Designing a nanobody against a Bacillota redoxin domain-containing protein

Target, a redoxin domain-containing protein from Bacillota: MMLKVGDKLPRFELNDQNENIVSSDQFEGKKLLLSWHPLGFTSVCTDQMRDLAKNYEEITAKGYVPLGFSVDTQPAKFVWANSIGIDYDEIKLLSDFNPFGAYAKELGIFSEDIGASERVNILVDENGVVTWIKVYEKSEYPDFDEVLANL

Starting binder, a 122-residue nanobody: DVQLVESGGGSVQAGGSLRLSCAASGRLSDFNALAWFRQAPGKEREFVVAIDLKYRRSSYADSVKGRFTISVDNAKDTVYLQMNSLKPEDTAVYYCAAVERNSSGPVRQLYWGLGTQVTVSS

This is the structural model for those sequences.
């Protein structure tokens, strides 16, 4: 079933765009902003990830680590991050490709119809508990001011 | 050490086709992905298409989806971009770029070719 407010976030261990392993264990005691998009390289997905970068200072000042997620392969994420100006030192883009969509399926946000995750923003507190979730329509550009209001 | 050489550019009437090639100086197996970018005069370089070389998954910019096709010839260590139904707005210098499989630095970099000019007249 789908992840909901009050749930403990399941552990993840995924490659980022630079082929480094990123594990949820690395963020023990930290808050997380998990920003999921269906597939990279589209305009909505690009704007969504650029909003993370644009607001990086405010997000981190409130104690959150921002992370982007999708089923795109690790090398595709590297090309994409470079093309849209994502600074690796600020925003990690995590690949849920292998096993395909496994983490998205565990969270209940994988769409069989499109073969990718739904578009979802998730806030997690320092105890690993989900405090806020917003699911968007596939083509909906998320209102990032709403995300910031809930930090 | 990594060298990428684009070819196949030229001039064509709107609605026409061109096929670009990107030949690697080494083996394609030395890369995780290849991509095409383009830059029109006075504009920023923009993404066109990328292909993951292990899984052969392709990602296209919205503006070219359905008209452009990326393909791989491992025997020739070459990646192709077939461009159909060309429009004047496709006029640009097209660049091949690659993601190296074995990075020796703390942050990976794209390796860039020198580019090939594509001109589409109305």
């Amino acid at each position: 079933m789908m992840l909901k407010v009050g749930d403990k976030l399941p552990r993840f261990e995924l490659n980022d765009q630079n082929e480094n392993i990123v594990s949820s264990d690395q963020f023990e005691g930290k808050k997380l902003l998990l920003s999921w998009h269906p597939l990279g390289f589209t305009s909505v997905c690009t704007d969504q990830m650029r909003d993370l970068a644009k607001n990086y200072e405010e997000i981190t000042a409130k104690g959150y680590v921002p992370l982007g997620f999708s089923v795109d392969t690790q090398p595709a994420k590297f090309v994409w991050a470079n093309s849209i100006g994502i600074d690796y030192d600020e925003i990690k883009l995590l690949s849920d490709f292998n096993p395909f969509g496994a983490y998205a399926k565990e969270l209940g946000i994988f769409s069989e119809d499109i073969g990718a995750s739904e578009r979802v923003n998730i806030l997690v507190d320092e105890n690993g508990v989900v405090t806020w979730i917003k699911v968007y329509e596939k083509s909906e550009y998320p209102d990032f001011d709403e995300v910031l209001a809930n930090l | 050490d990594v060298q990428l050489v684009e070819s196949g550019g030229g001039s064509v009437q709107a609605g026409g086709s061109l096929r670009l090639s990107c030949a690697a100086s080494g083996r394609l197996s030395d890369f995780n992905a290849l991509a095409w970018f383009r830059q029109a005069p006075g504009k920023e370089r923009e993404f066109v298409v990328a292909i993951d070389l292990k899984y052969r998954r392709s990602s296209y910019a919205d503006s070219v989806k359905g008209r452009f096709t990326i393909s791989v010839d491992n025997a020739k260590d070459t990646v192709y971009l077939q461009m159909n139904s060309l429009k004047p707005e496709d006029t640009a210098v097209y660049y091949c770029a690659a993601v190296e499989r074995n990075s020796s630095g703390p942050v990976r970099q794209l390796y860039w070719g020198l580019g090939t000019q594509v001109t589409v007249s109305s």

The site on the target includes a helix bearing P75, A76, F78 and V79, the loop residues F41, T73 and F97, and a polar stretch from Q17 to N20. Numbering runs sequentially along each chain and follows no antibody scheme. Nothing here is measured; all structures and effects on binding are computed predictions.

1. The binder's Q109, in CDR3, only grazes target F78. What happens to binding with Q109L? It is predicted to decrease, so the starting design stays. The variant has no reliable pose, and so slight an original contact does not explain the loss.

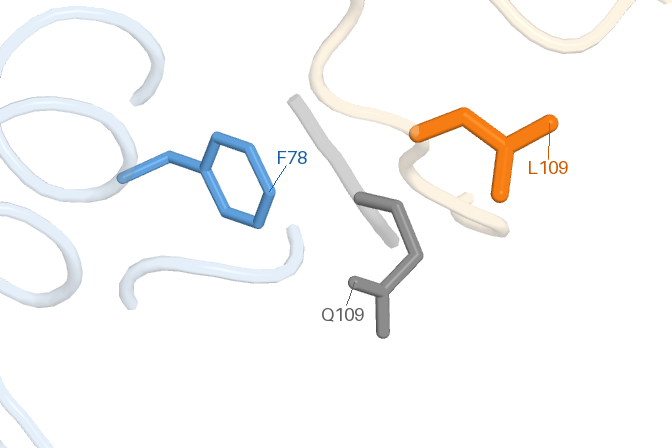
Q109L beside target F78, with the old side chain gray, the new one orange and the target blue. Dashes in these pictures mark polar contacts in a single prediction; some don't hold up in repeat predictions, and the text doesn't count them.

2. A33L enlarges a CDR1 alanine that rests on target P75. Would you agree that it binds better? The prediction agrees, and this becomes the best design so far. Leucine reaches target P75, A76 and V79, probably filling a nonpolar gap against the helix. Elsewhere, binder R57 gains target F100, while binder F47 and L110 lose target V79 and F78, respectively.

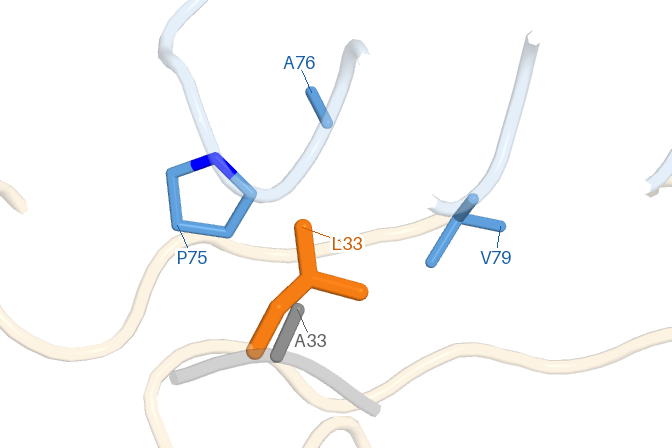
A33L with target P75, A76 and V79.

3. Does L33D, replacing the leucine on target P75, A76 and V79, make a better binder? No, it is predicted to make a far worse one, and L33 stays. No dependable pose emerges. Burying a charge against this nonpolar patch is likely to be costly.

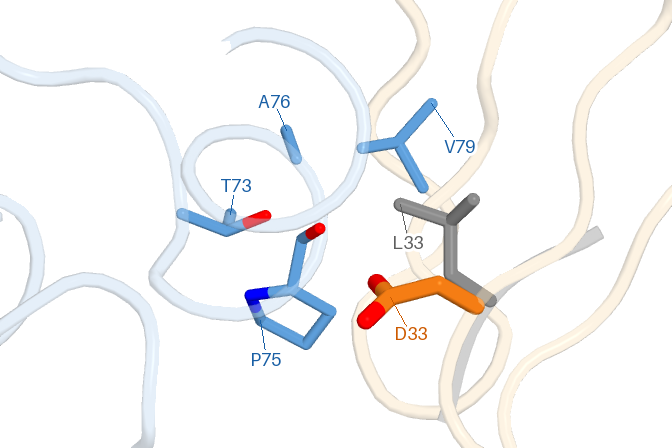
L33D laid onto the earlier pose, with target T73, P75, A76 and V79.

4. In CDR3, R108 forms a salt bridge with target E19, hydrogen-bonds to target Q74 and lies against target F78. What does R108K do to binding? It has essentially no predicted effect, so arginine stays. Lysine keeps the salt bridge and the F78 contact, suggesting that the bond to Q74 adds little.

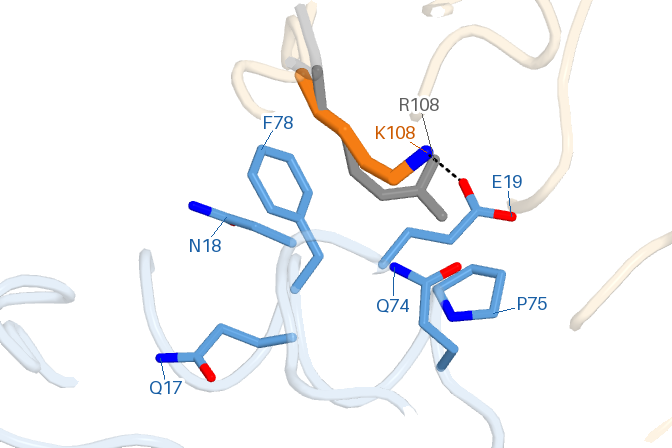
R108K with target Q17, N18, E19, Q74, P75 and F78.

5. L33W puts tryptophan where leucine meets target P75, A76 and V79. Is binding better or worse than in the best design so far? It is predicted to be far worse, and the change is dropped. The variant cannot be placed with confidence; the space that suits leucine is probably too small for a double ring.

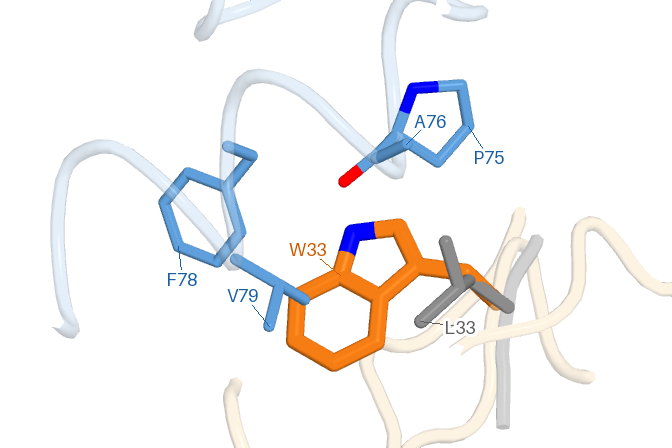
L33W laid onto the earlier pose, with target P75, A76, F78 and V79.

6. Binder N32 touches target P75, L33 covers the same helix patch as before, and Y55 in CDR2 meets target F97. What happens with N32Y/L33M/Y55S? Predicted binding falls steeply, and none of the changes is kept. There is no trustworthy pose. Disturbed packing is plausible, but no single change can be blamed.

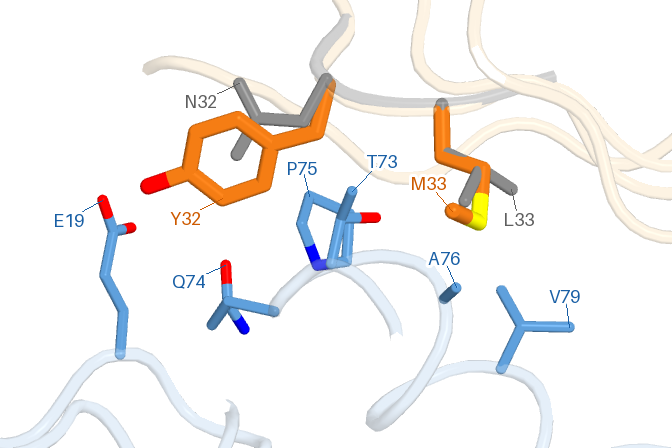
N32Y and L33M laid onto the earlier pose, with target E19, T73, Q74, P75, A76 and V79.

7. D52E lengthens a CDR2 aspartate that touches and hydrogen-bonds to target T73. Is it fair to claim that it binds better? No, the prediction is far worse, so D52 stays. The variant finds no convincing pose. Since the charge is unchanged, the extra length probably spoils a close fit at T73.

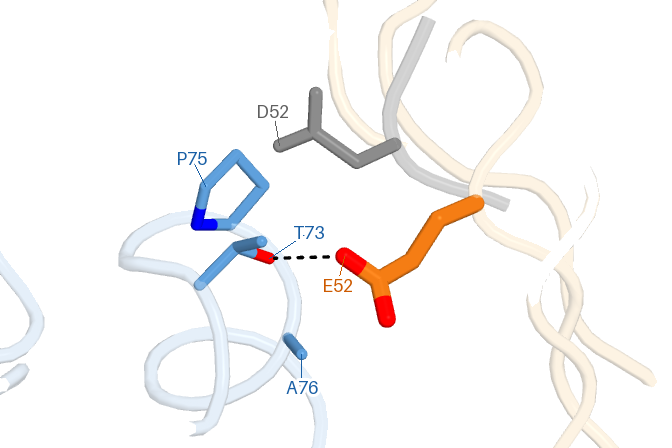
D52E with target T73, P75 and A76.

8. Does R108F, replacing the arginine that engages target E19, Q74 and F78, make a better binder? Yes, it is predicted to, and it is carried forward. The ring lies against target E19, P75 and F78, where nonpolar packing apparently outweighs the lost salt bridge. Binder E44 also gains a salt bridge to target R50, and binder Y55 and V99 reach target T73 and V79, respectively.

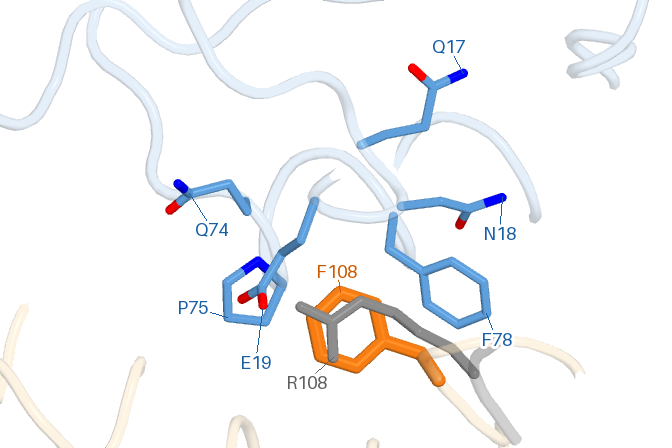
R108F with target Q17, N18, E19, Q74, P75 and F78.

9. L53, in CDR2, has no lasting contact with the target. What is the effect of L53I? Computed binding is about the same, and leucine stays. Isoleucine makes no lasting contact either, which may explain the tolerance, although binder D62 gains a hydrogen bond to the backbone of target S43.

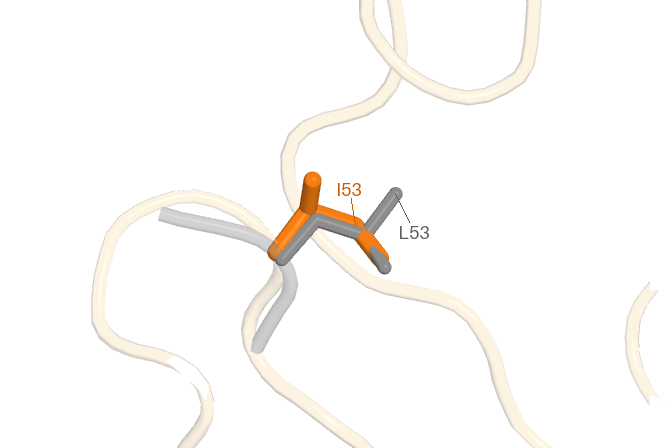
L53I, with no target residue near enough to draw.

10. Binder Y55 contacts target T73 and F97; in CDR3, V99 contacts target F78 and V79, and L110 target F78 and N82. Does Y55R/V99I/L110Y bind better or worse? Far worse, by prediction, and it is set aside. With no reliable pose and several packing residues altered together, the cause remains open.

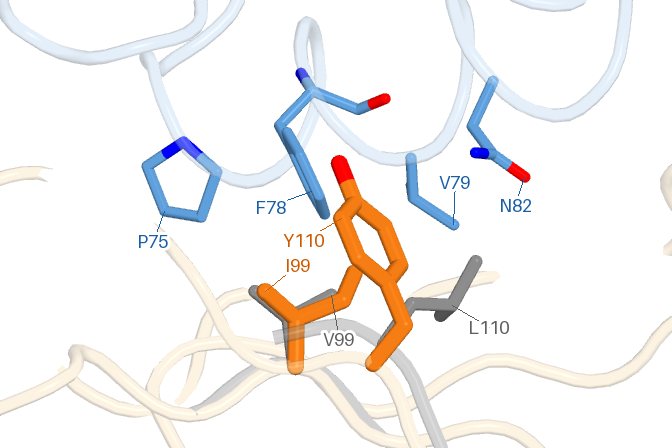
V99I and L110Y laid onto the earlier pose, with target P75, F78, V79 and N82.

11. Suppose Y55L alone replaces the tyrosine on target T73 and F97. What happens to binding? It is predicted to drop sharply, so Y55 stays. Leucine keeps only F97, while binder R57 loses target F97 and binder D62 loses target T42. The broad aromatic ring may support this part of the interface in a way leucine cannot.

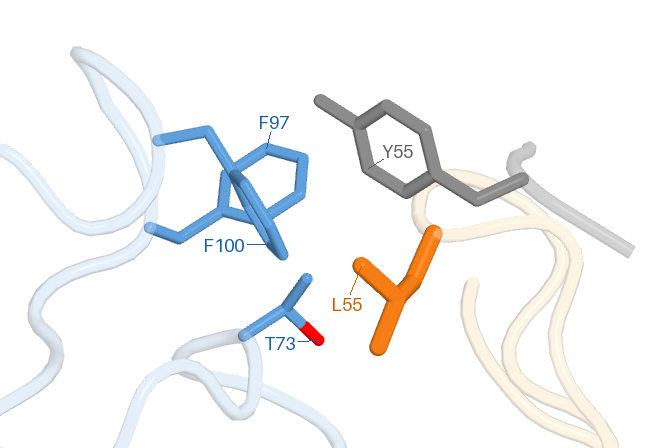
Y55L with target T73, F97 and F100, the old binder laid onto the new pose.

12. D52Y/V99L/F108R alters the aspartate bonded to target T73, the valine on target F78 and V79, and the ring on target E19, P75 and F78. Would you agree that it binds better? The prediction disagrees: it is far worse and is discarded. Its pose is uncertain. It undoes the favorable R108F, but each change's share of the loss is unknown.

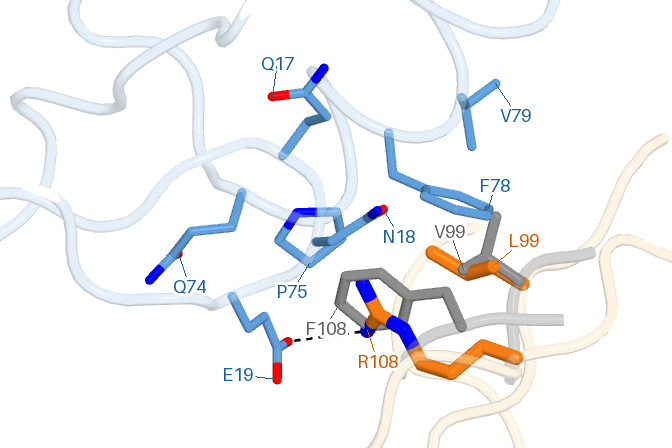
V99L and F108R with target Q17, N18, E19, Q74, P75, F78 and V79.

13. In CDR1, N32 rests on target P75. Does N32W make a better binder? No, it is predicted to be about equal, and N32 stays. Tryptophan keeps P75 and adds target E19, so extra contact need not bring a benefit.

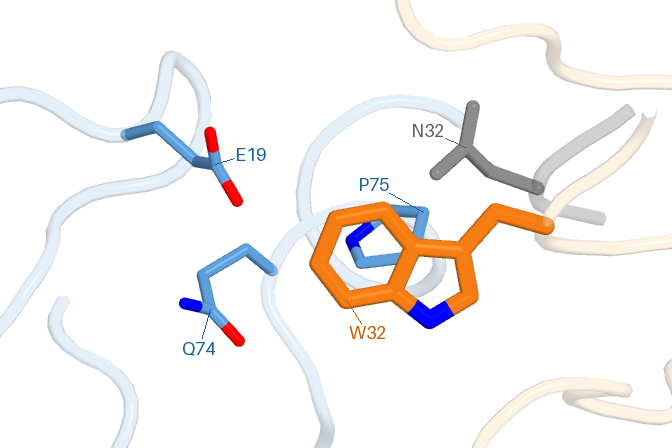
N32W with target E19, Q74 and P75.

14. R101, in CDR3, forms a salt bridge with target E19. What does R101Q do to binding? It is predicted to impair it, so arginine stays. Glutamine hydrogen-bonds to E19 instead, which in this setting is probably a weaker substitute for the charge pair.

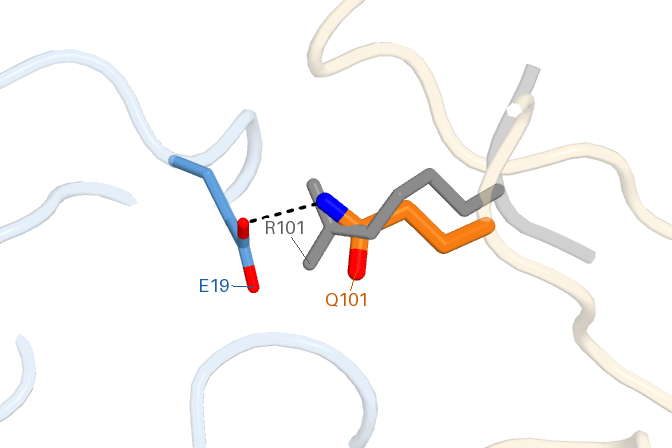
R101Q with target E19.

15. V107, also in CDR3, lies against target N18 and E19. Does V107R bind better or worse? Better, by prediction, and it becomes the best design so far. Arginine touches target N18 and Y88 and forms a salt bridge with target D89. Binder R101, P106 and F108 also gain contacts along target Q17 to N20, so a better-seated loop may contribute.

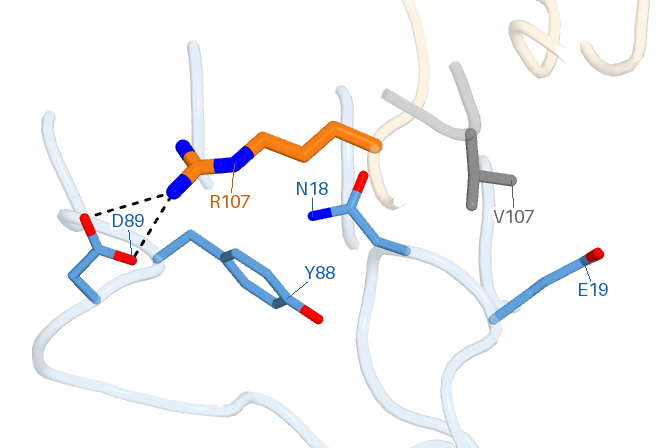
V107R with target N18, E19, Y88 and D89.

16. Binder L34, in CDR1, has no lasting target contact. R101 pairs with target E19 and hydrogen-bonds to target N20 and the N18 backbone, while the backbone of binder P106 bonds to N20. What happens with L34V/R101Y/P106K? Predicted binding increases, and all three changes are kept. V34 still makes no steady contact, Y101 only brushes target N18 to N20, and K106 retains the backbone bond. These contacts do not explain the gain, though the salt bridge at 101 is evidently dispensable in this combination.

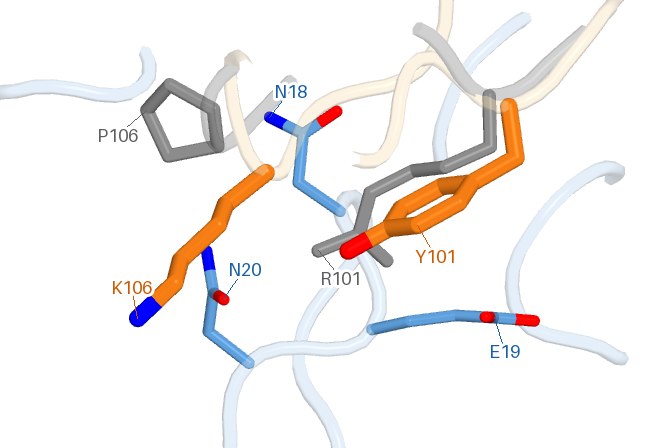
R101Y and P106K with target N18, E19 and N20.

17. D52S shortens the aspartate that touches and hydrogen-bonds to target T73. Is it fair to call this a better binder? No, it is predicted to be far worse, and D52 stays. Serine merely skims target T73 and P75, and binder D62 loses its hydrogen bonding to target S43. Taken with D52E, this suggests that the position needs aspartate's particular reach.

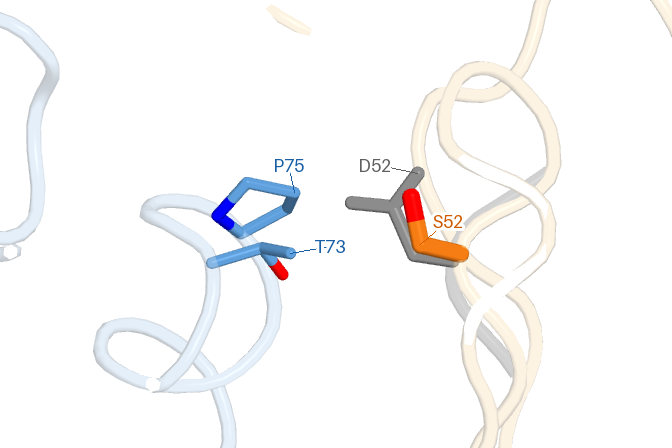
D52S with target T73 and P75.

18. Binder L33 covers target P75, A76 and V79, and V99 meets target F78 and V79. F108 now spans target Q17 to E19, Q74, P75 and F78, with its backbone bonded to N18. Does L33A/V99A/F108R make a better binder? No, a far worse one is predicted, and it is not kept. A33 retains only P75 and A99 only F78, while R108 forms a salt bridge with E19 but lacks the Q74 and P75 contacts. Thinner packing across the helix is the likely combined cause.

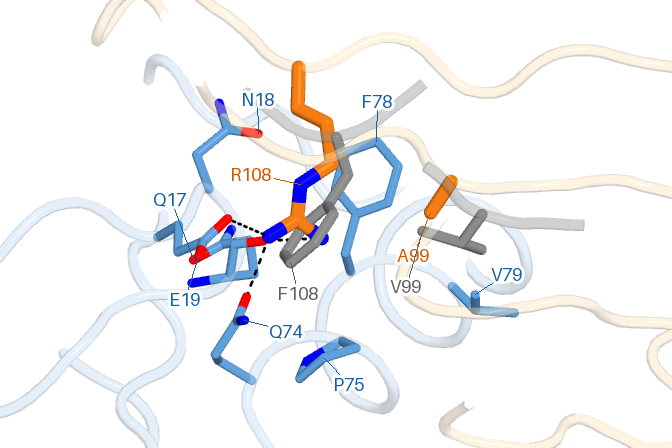
V99A and F108R with target Q17, N18, E19, Q74, P75, F78 and V79.

The best design overall carries A33L/L34V/R101Y/P106K/V107R/R108F. It has a confidently modelled interface and is predicted to bind far better than the start.

Final sequence: DVQLVESGGGSVQAGGSLRLSCAASGRLSDFNLVAWFRQAPGKEREFVVAIDLKYRRSSYADSVKGRFTISVDNAKDTVYLQMNSLKPEDTAVYYCAAVEYNSSGKRFQLYWGLGTQVTVSS

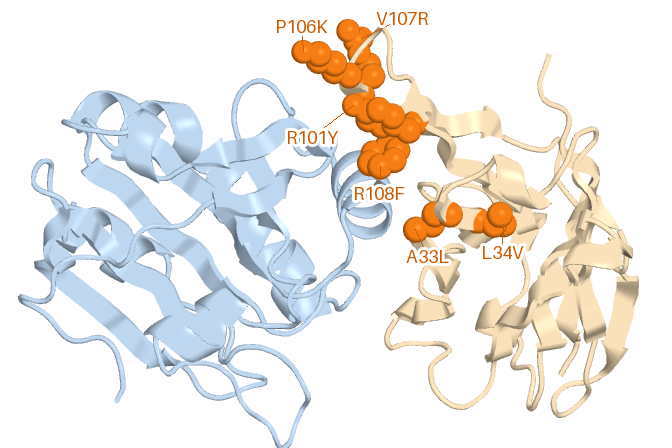
The whole final complex, with the target pale blue, the binder pale orange and the side chains that differ from the start as orange spheres.

Against this target, the predictions favor well-fitted nonpolar cover of the helix from P75 to V79. Leucine suits binder position 33, where alanine seems too small, tryptophan too large and aspartate too polar. Phenylalanine at 108 does better than a positive side chain, and binder F37, V99 and L110 complete the cover. In CDR2, the predictions favor aspartate at 52, bonded to target T73, and tyrosine at 55, against target F97.

Along the target's polar stretch, arginine is favored at binder position 107, although the final model retains its contact with target N18 and not its salt bridge. L34V/R101Y/P106K is supported only as a set. Binder positions 32 and 53 tolerate the single changes tried without gaining from them. The predictions argue against a charge or a bulky ring at 33, a longer or shorter side chain at 52, leucine at 55 or 109, and glutamine at 101.